Target, an isochorismatase family protein from Vibrio vulnificus: MLEKEKTGLIVVDVQGKLAQMVDQSEQMINNITKLIEGAKQLALPIIWLEQIPENLGATVAPIANALQEHKPLHKSTFSGCGTKAISDAIQASNVQQWLLCGIEAHICVYQTAVDLKHMGYQVEVVTERVESCISSSCCFC

Starting minibinder: QERERLLREMRNFVEHFNDNPDMIVFTAKSISLGYSEEVKELFWEVVKELGTPEIIERVKKVLFP

All structures and binding outcomes here are computed predictions, not measurements.

## Variant 1

Q: With N12D + K29R, is the binder predicted to hold the target any differently?

A: Yes, it holds on better. Binder Asn12, in helix 1, only grazes target Tyr110 and Gln111, whereas Asp12 rests against Tyr110 and hydrogen-bonds to it. In helix 2, Arg29 keeps Lys29's contact with target Met21. The new bond may explain the gain, though neither mutation is tested alone. Both enter the baseline, the best design so far.

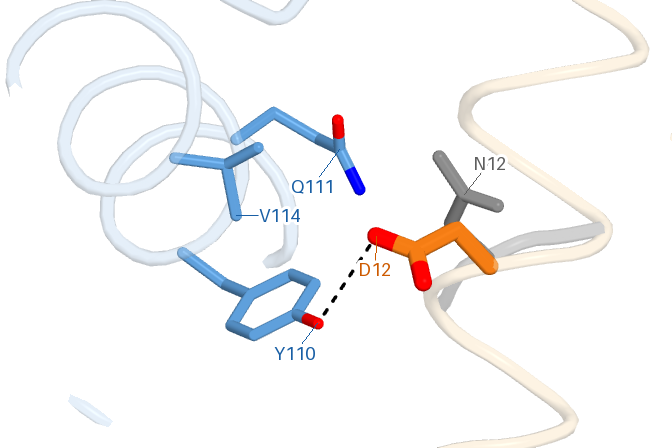
N12D near Tyr110 and Gln111, with the old side chain gray, the new one orange and target residues blue. Each close-up shows one of several predicted models, with close polar atoms joined by dashes; the text goes by what most predictions agree on, which may be fewer bonds.

## Variant 2

Q: Does Y35H weaken or strengthen predicted binding?

A: It weakens it greatly. The binder's loop residue Tyr35 hydrogen-bonds to target Gln51 and lies against Ile52 and Phe78. With histidine, no reliable complex emerges, perhaps because the smaller, more polar ring covers this patch poorly. Tyr35 stays.

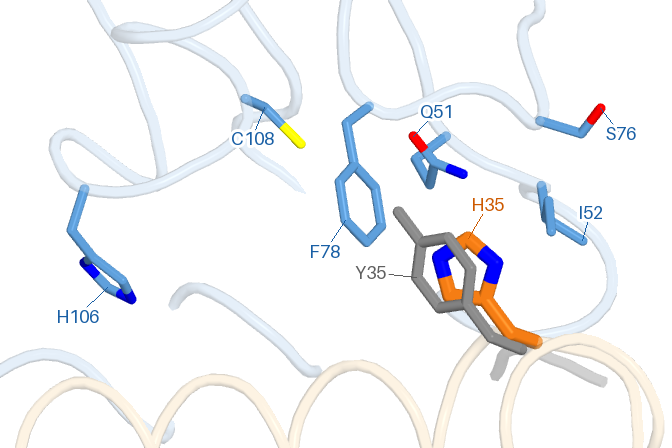
Y35H with target Gln51, Ile52 and Phe78.

## Variant 3

Q: Is the binder expected to bind better with R5T + M23L?

A: No, far worse, and its placement becomes uncertain. Binder Arg5 forms a salt bridge with target Asp115, which neutral threonine cannot replace, while Met23 touches target Ala105. Either mutation could be responsible, and neither is kept.

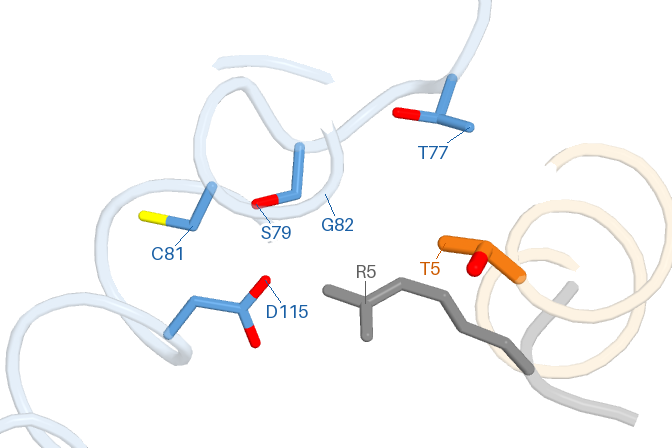
R5T with target Ser79 and Asp115.

## Variant 4

Q: Does swapping in M23A change the modelled hold on the target?

A: Yes, it improves. Ala23, in helix 2, only brushes target Ala105, which now meets binder Phe17 instead of Phe26. The smaller side chain may let its neighbors settle more favorably. M23A joins the baseline.

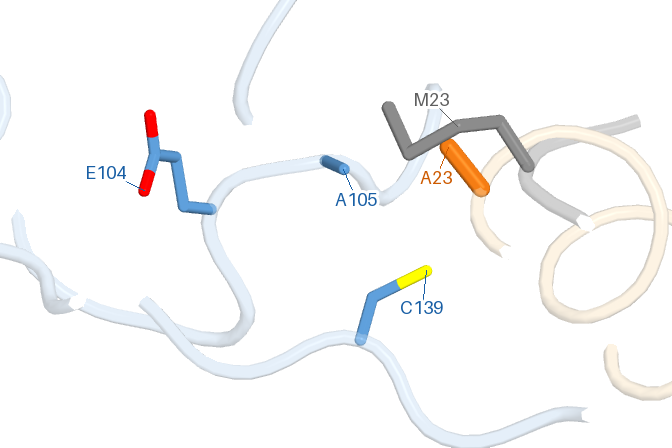
M23A beside target Glu104 and Ala105.

## Variant 5

Q: Does H16W + Y35V weaken or strengthen computed binding?

A: It weakens it sharply, leaving no dependable binding arrangement. Binder His16 normally leans on target Tyr110, and tryptophan adds bulk there. Valine lacks the ring that Tyr35 sets against target Gln51, Ile52 and Phe78. That loss echoes Y35H, but the effects cannot be separated. Both are dropped.

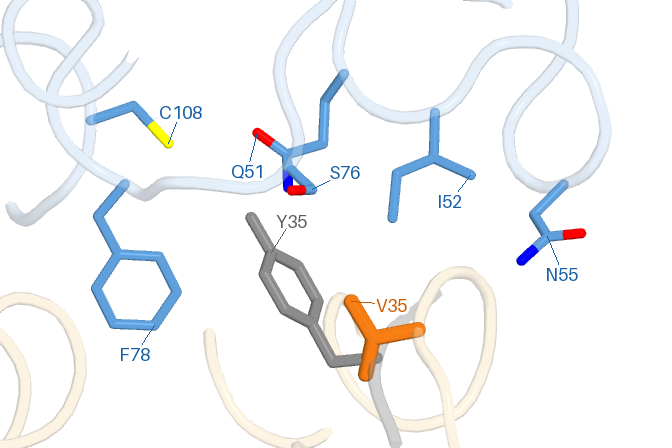
Y35V with target Gln51, Ile52 and Phe78.

## Variant 6

Q: Is predicted binding better with E9R + L33I?

A: No, much worse, with no trustworthy fit. In helix 1, binder Glu9 touches target Phe78 and Gln111, makes a backbone hydrogen bond with Gln111 and sits near the like-charged Asp115. Leu33 contacts target Met21. Arginine reverses a charge and isoleucine moves a branch point, so the cause is ambiguous. The baseline stands.

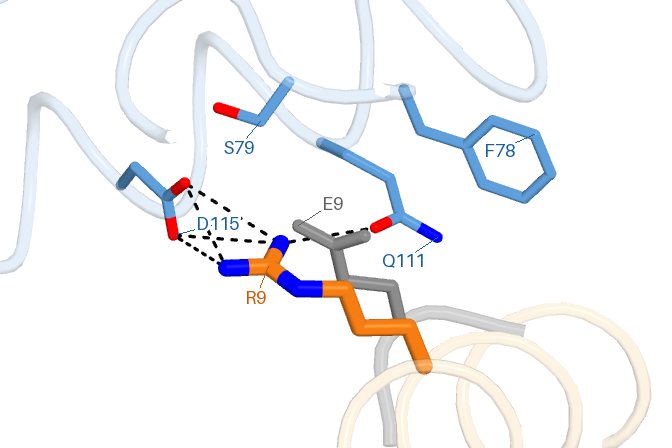
E9R among target Phe78, Gln111 and Asp115.

## Variant 7

Q: With L6N, is the binder expected to hold on any differently?

A: Yes, it loses much of its hold and cannot be placed with confidence. Binder Leu6, in helix 1, nestles against target Phe78, and polar asparagine is probably a poor partner for that hydrophobic ring. Leu6 remains.

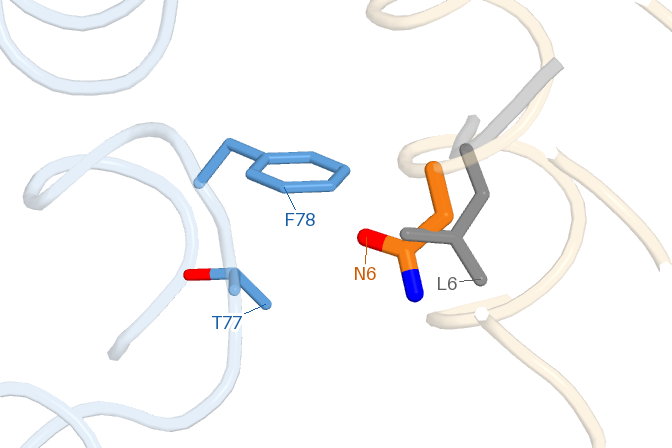
L6N next to target Thr77 and Phe78.

## Variant 8

Q: Does Q1N + L63F weaken or strengthen modelled binding?

A: It strengthens it. Neither the binder's first residue nor position 63, in helix 4, touches the target consistently before or after, so contacts do not explain the gain. Both mutations are carried forward.

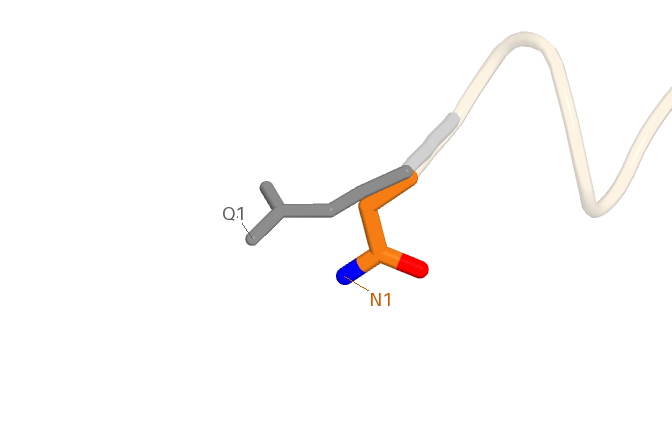
Q1N, with no target residue close enough to draw.

## Variant 9

Q: Is the binder predicted to bind better with L6M + E9R?

A: No, far worse, and no convincing complex forms. Both original binder residues contact target Phe78. Methionine preserves Leu6's hydrophobic character, and E9R also appears in an earlier loss, so suspicion falls on the arginine without proof. Neither is adopted.

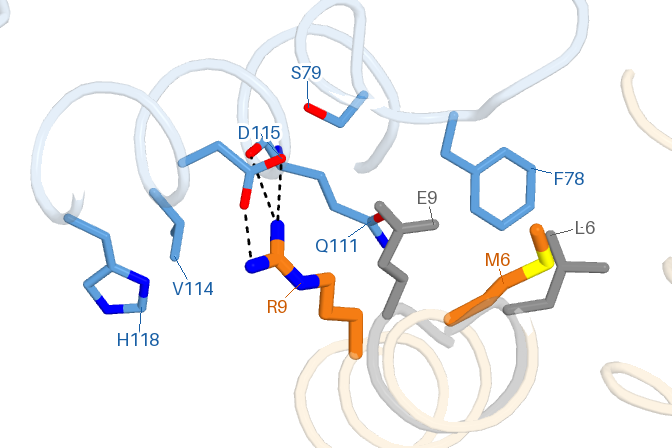
L6M + E9R near target Phe78, Gln111 and Asp115.

## Variant 10

Q: Does swapping in F26L alter the predicted hold?

A: Yes, the binder holds on better. In helix 2, Phe26 touches target Leu18, Met21, Val22, Ile103 and His106, while Leu26 keeps only Met21 and Ile103. Binder Tyr35 also loses its hydrogen bond to target Gln51 and its contact with Ile52. Leucine may fit this hydrophobic patch more comfortably, though the contacts alone do not explain the gain. F26L enters the baseline.

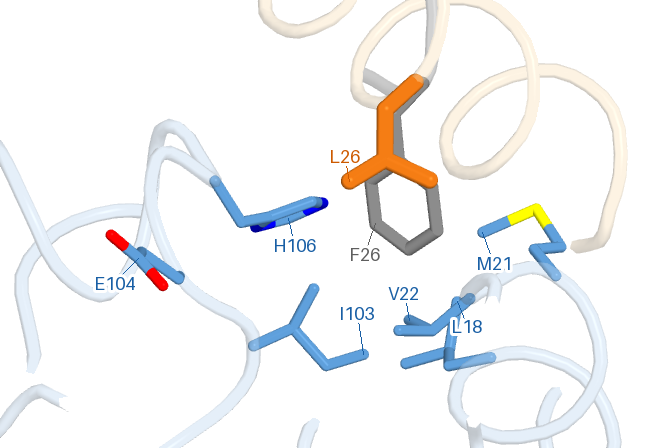
F26L among target Leu18, Met21, Val22, Ile103 and His106.

## Variant 11

Q: Does E9N weaken or strengthen expected binding?

A: It weakens it greatly. Binder Asn9 keeps the contact and backbone hydrogen bond with target Gln111 but no longer reaches Phe78. Binder Asp12 also loses a hydrogen bond it has by now formed with Gln111. Those losses apparently outweigh removing the negative charge near target Asp115. Glu9 stays.

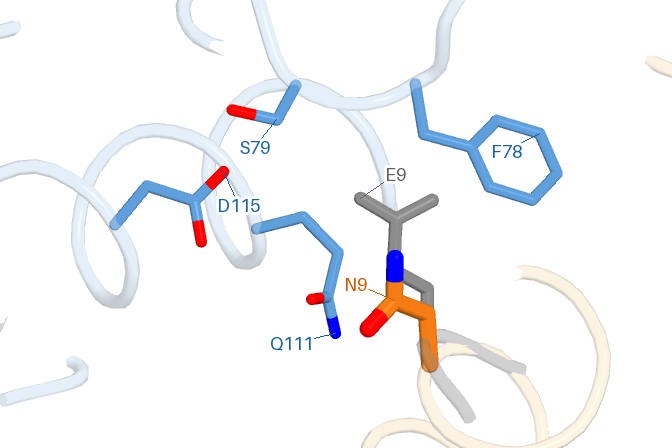
E9N with target Phe78, Gln111 and Asp115.

## Variant 12

Q: Is computed binding better with F13A + V39P?

A: No, much worse. Binder Phe13 sits against target His106, Ile107 and Tyr110, whereas alanine only skims the area. In helix 3, proline loses Val39's faint contact with target Phe78 and may distort the backbone. Binder Glu2, Arg5 and Glu9 gain contacts, but Phe17, Leu26 and Thr27 lose theirs with target Ala105, Ile103 and the Ile107 backbone, respectively. Either mutation could drive this shift, and both are discarded.

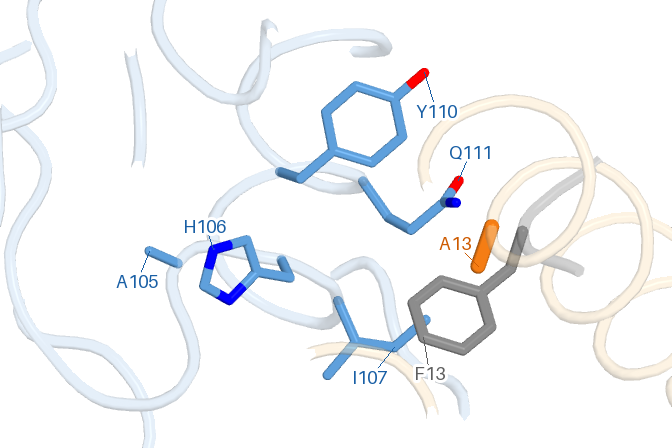
F13A facing target His106, Ile107 and Tyr110.

## Variant 13

Q: With E9M + S30H, does the modelled hold change?

A: Yes, it drops steeply, and the binder's position is unresolved. Methionine removes the carboxylate of binder Glu9, beside target Phe78 and Gln111. Binder Ser30 touches target Met21 and hydrogen-bonds to His106, where a histidine may be too bulky. Neither effect is isolated, and the baseline is unchanged.

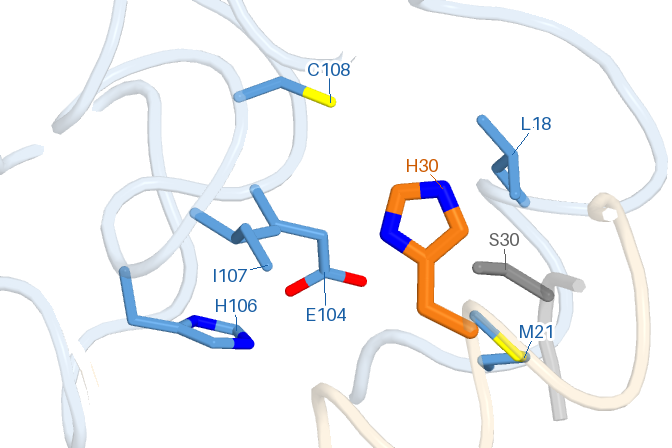
S30H near target Met21 and His106.

## Variant 14

Q: Does A23L + G34F weaken or strengthen predicted binding?

A: It weakens it severely, with no credible docking. Leucine restores bulk at binder position 23, beside target Ala105. The backbone of binder Gly34 hydrogen-bonds to target Asn55, and phenylalanine might crowd this loop or restrict its shape. Either could do the damage, and neither is retained.

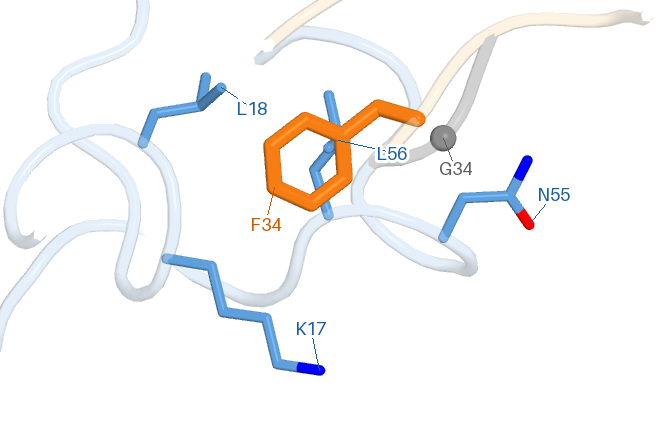
G34F laid onto the earlier design's pose, near target Lys17, Leu18, Asn55 and Leu56.

## Variant 15

Q: Is the binder expected to bind better with E9R alone?

A: No, far worse, again without a reliable complex. Although arginine could in principle pair with target Asp115, this mutation suffices for a large loss and could account for both earlier pairs containing it. Together with E9N, it suggests that binder Glu9's fit against target Phe78 and Gln111 matters more than the nearby like charge. Glu9 is kept.

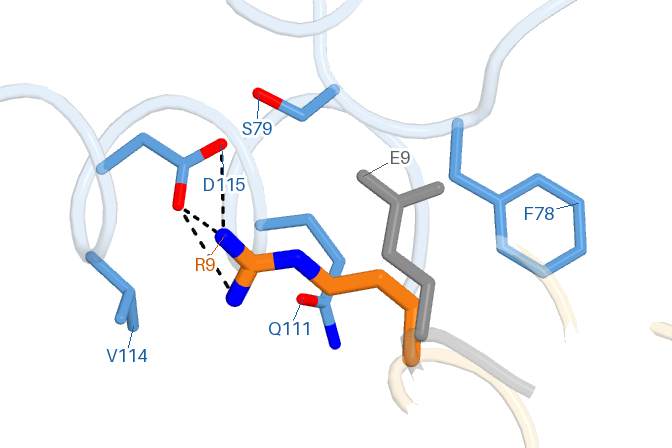
E9R beside target Phe78, Gln111 and Asp115.

## Variant 16

Q: Does swapping in F13Y + L26A change the computed hold?

A: Yes, it becomes much weaker. Binder Tyr13 still meets target His106 and Ile107 but loses Tyr110. Ala26 gives up Leu26's contact with target Ile103 and only grazes Met21 and His106. The added hydroxyl may fit poorly, or alanine may leave a gap. Both are set aside.

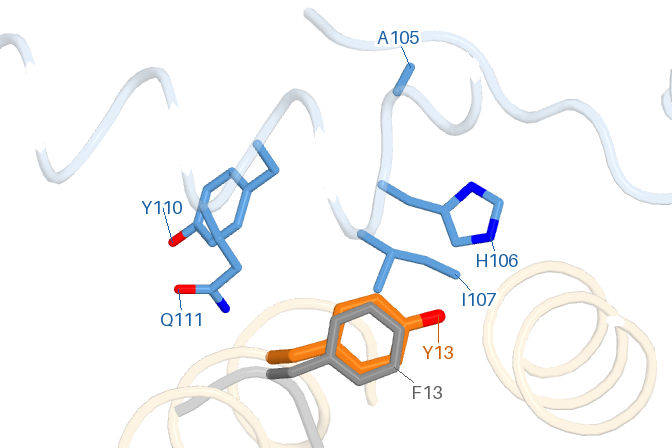
F13Y with target His106, Ile107 and Tyr110.

## The resulting design

The best design is variant 10, carrying Q1N + N12D + M23A + F26L + K29R + L63F. It has a confidently modelled interface and is predicted to bind far better than the start.

Final sequence: NERERLLREMRDFVEHFNDNPDAIVLTARSISLGYSEEVKELFWEVVKELGTPEIIERVKKVFFP

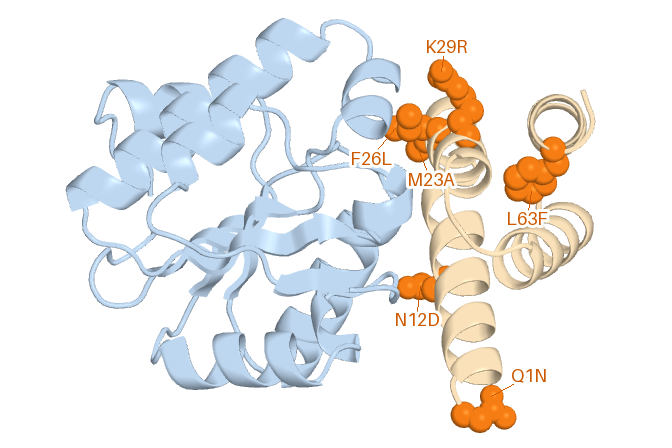
The final complex, with the target pale blue, the binder pale orange and side chains that differ from the start as orange spheres.

## What the target wants

In binder helix 1, the predictions favor hydrophobic Leu6 and the reach of Glu9 against target Phe78, which Met10 also touches. The favored design sets the rings of Phe13, His16 and Phe17 against target Tyr110, with Asp12 hydrogen-bonding there and Arg5 pairing with target Asp115.

In helix 2, they favor small alanine at 23 and medium-sized, hydrophobic leucine at 26, facing target Met21 and Ile103. Small, polar Thr27 and Ser30 hydrogen-bond to target Ile107 and His106, while Arg29 and Leu33 also cover Met21. The following loop keeps Gly34 by target Asn55 and aromatic Tyr35 against Phe78, although Tyr35's hydrogen bond appears dispensable.

The predictions most clearly disfavor asparagine at binder position 6, arginine or asparagine at 9, and histidine at 35. Replacing Arg5, Phe13 or His16, shrinking Leu26, or adding bulk at 23, 30 or 34 also looks risky, though that evidence comes mostly from paired mutations.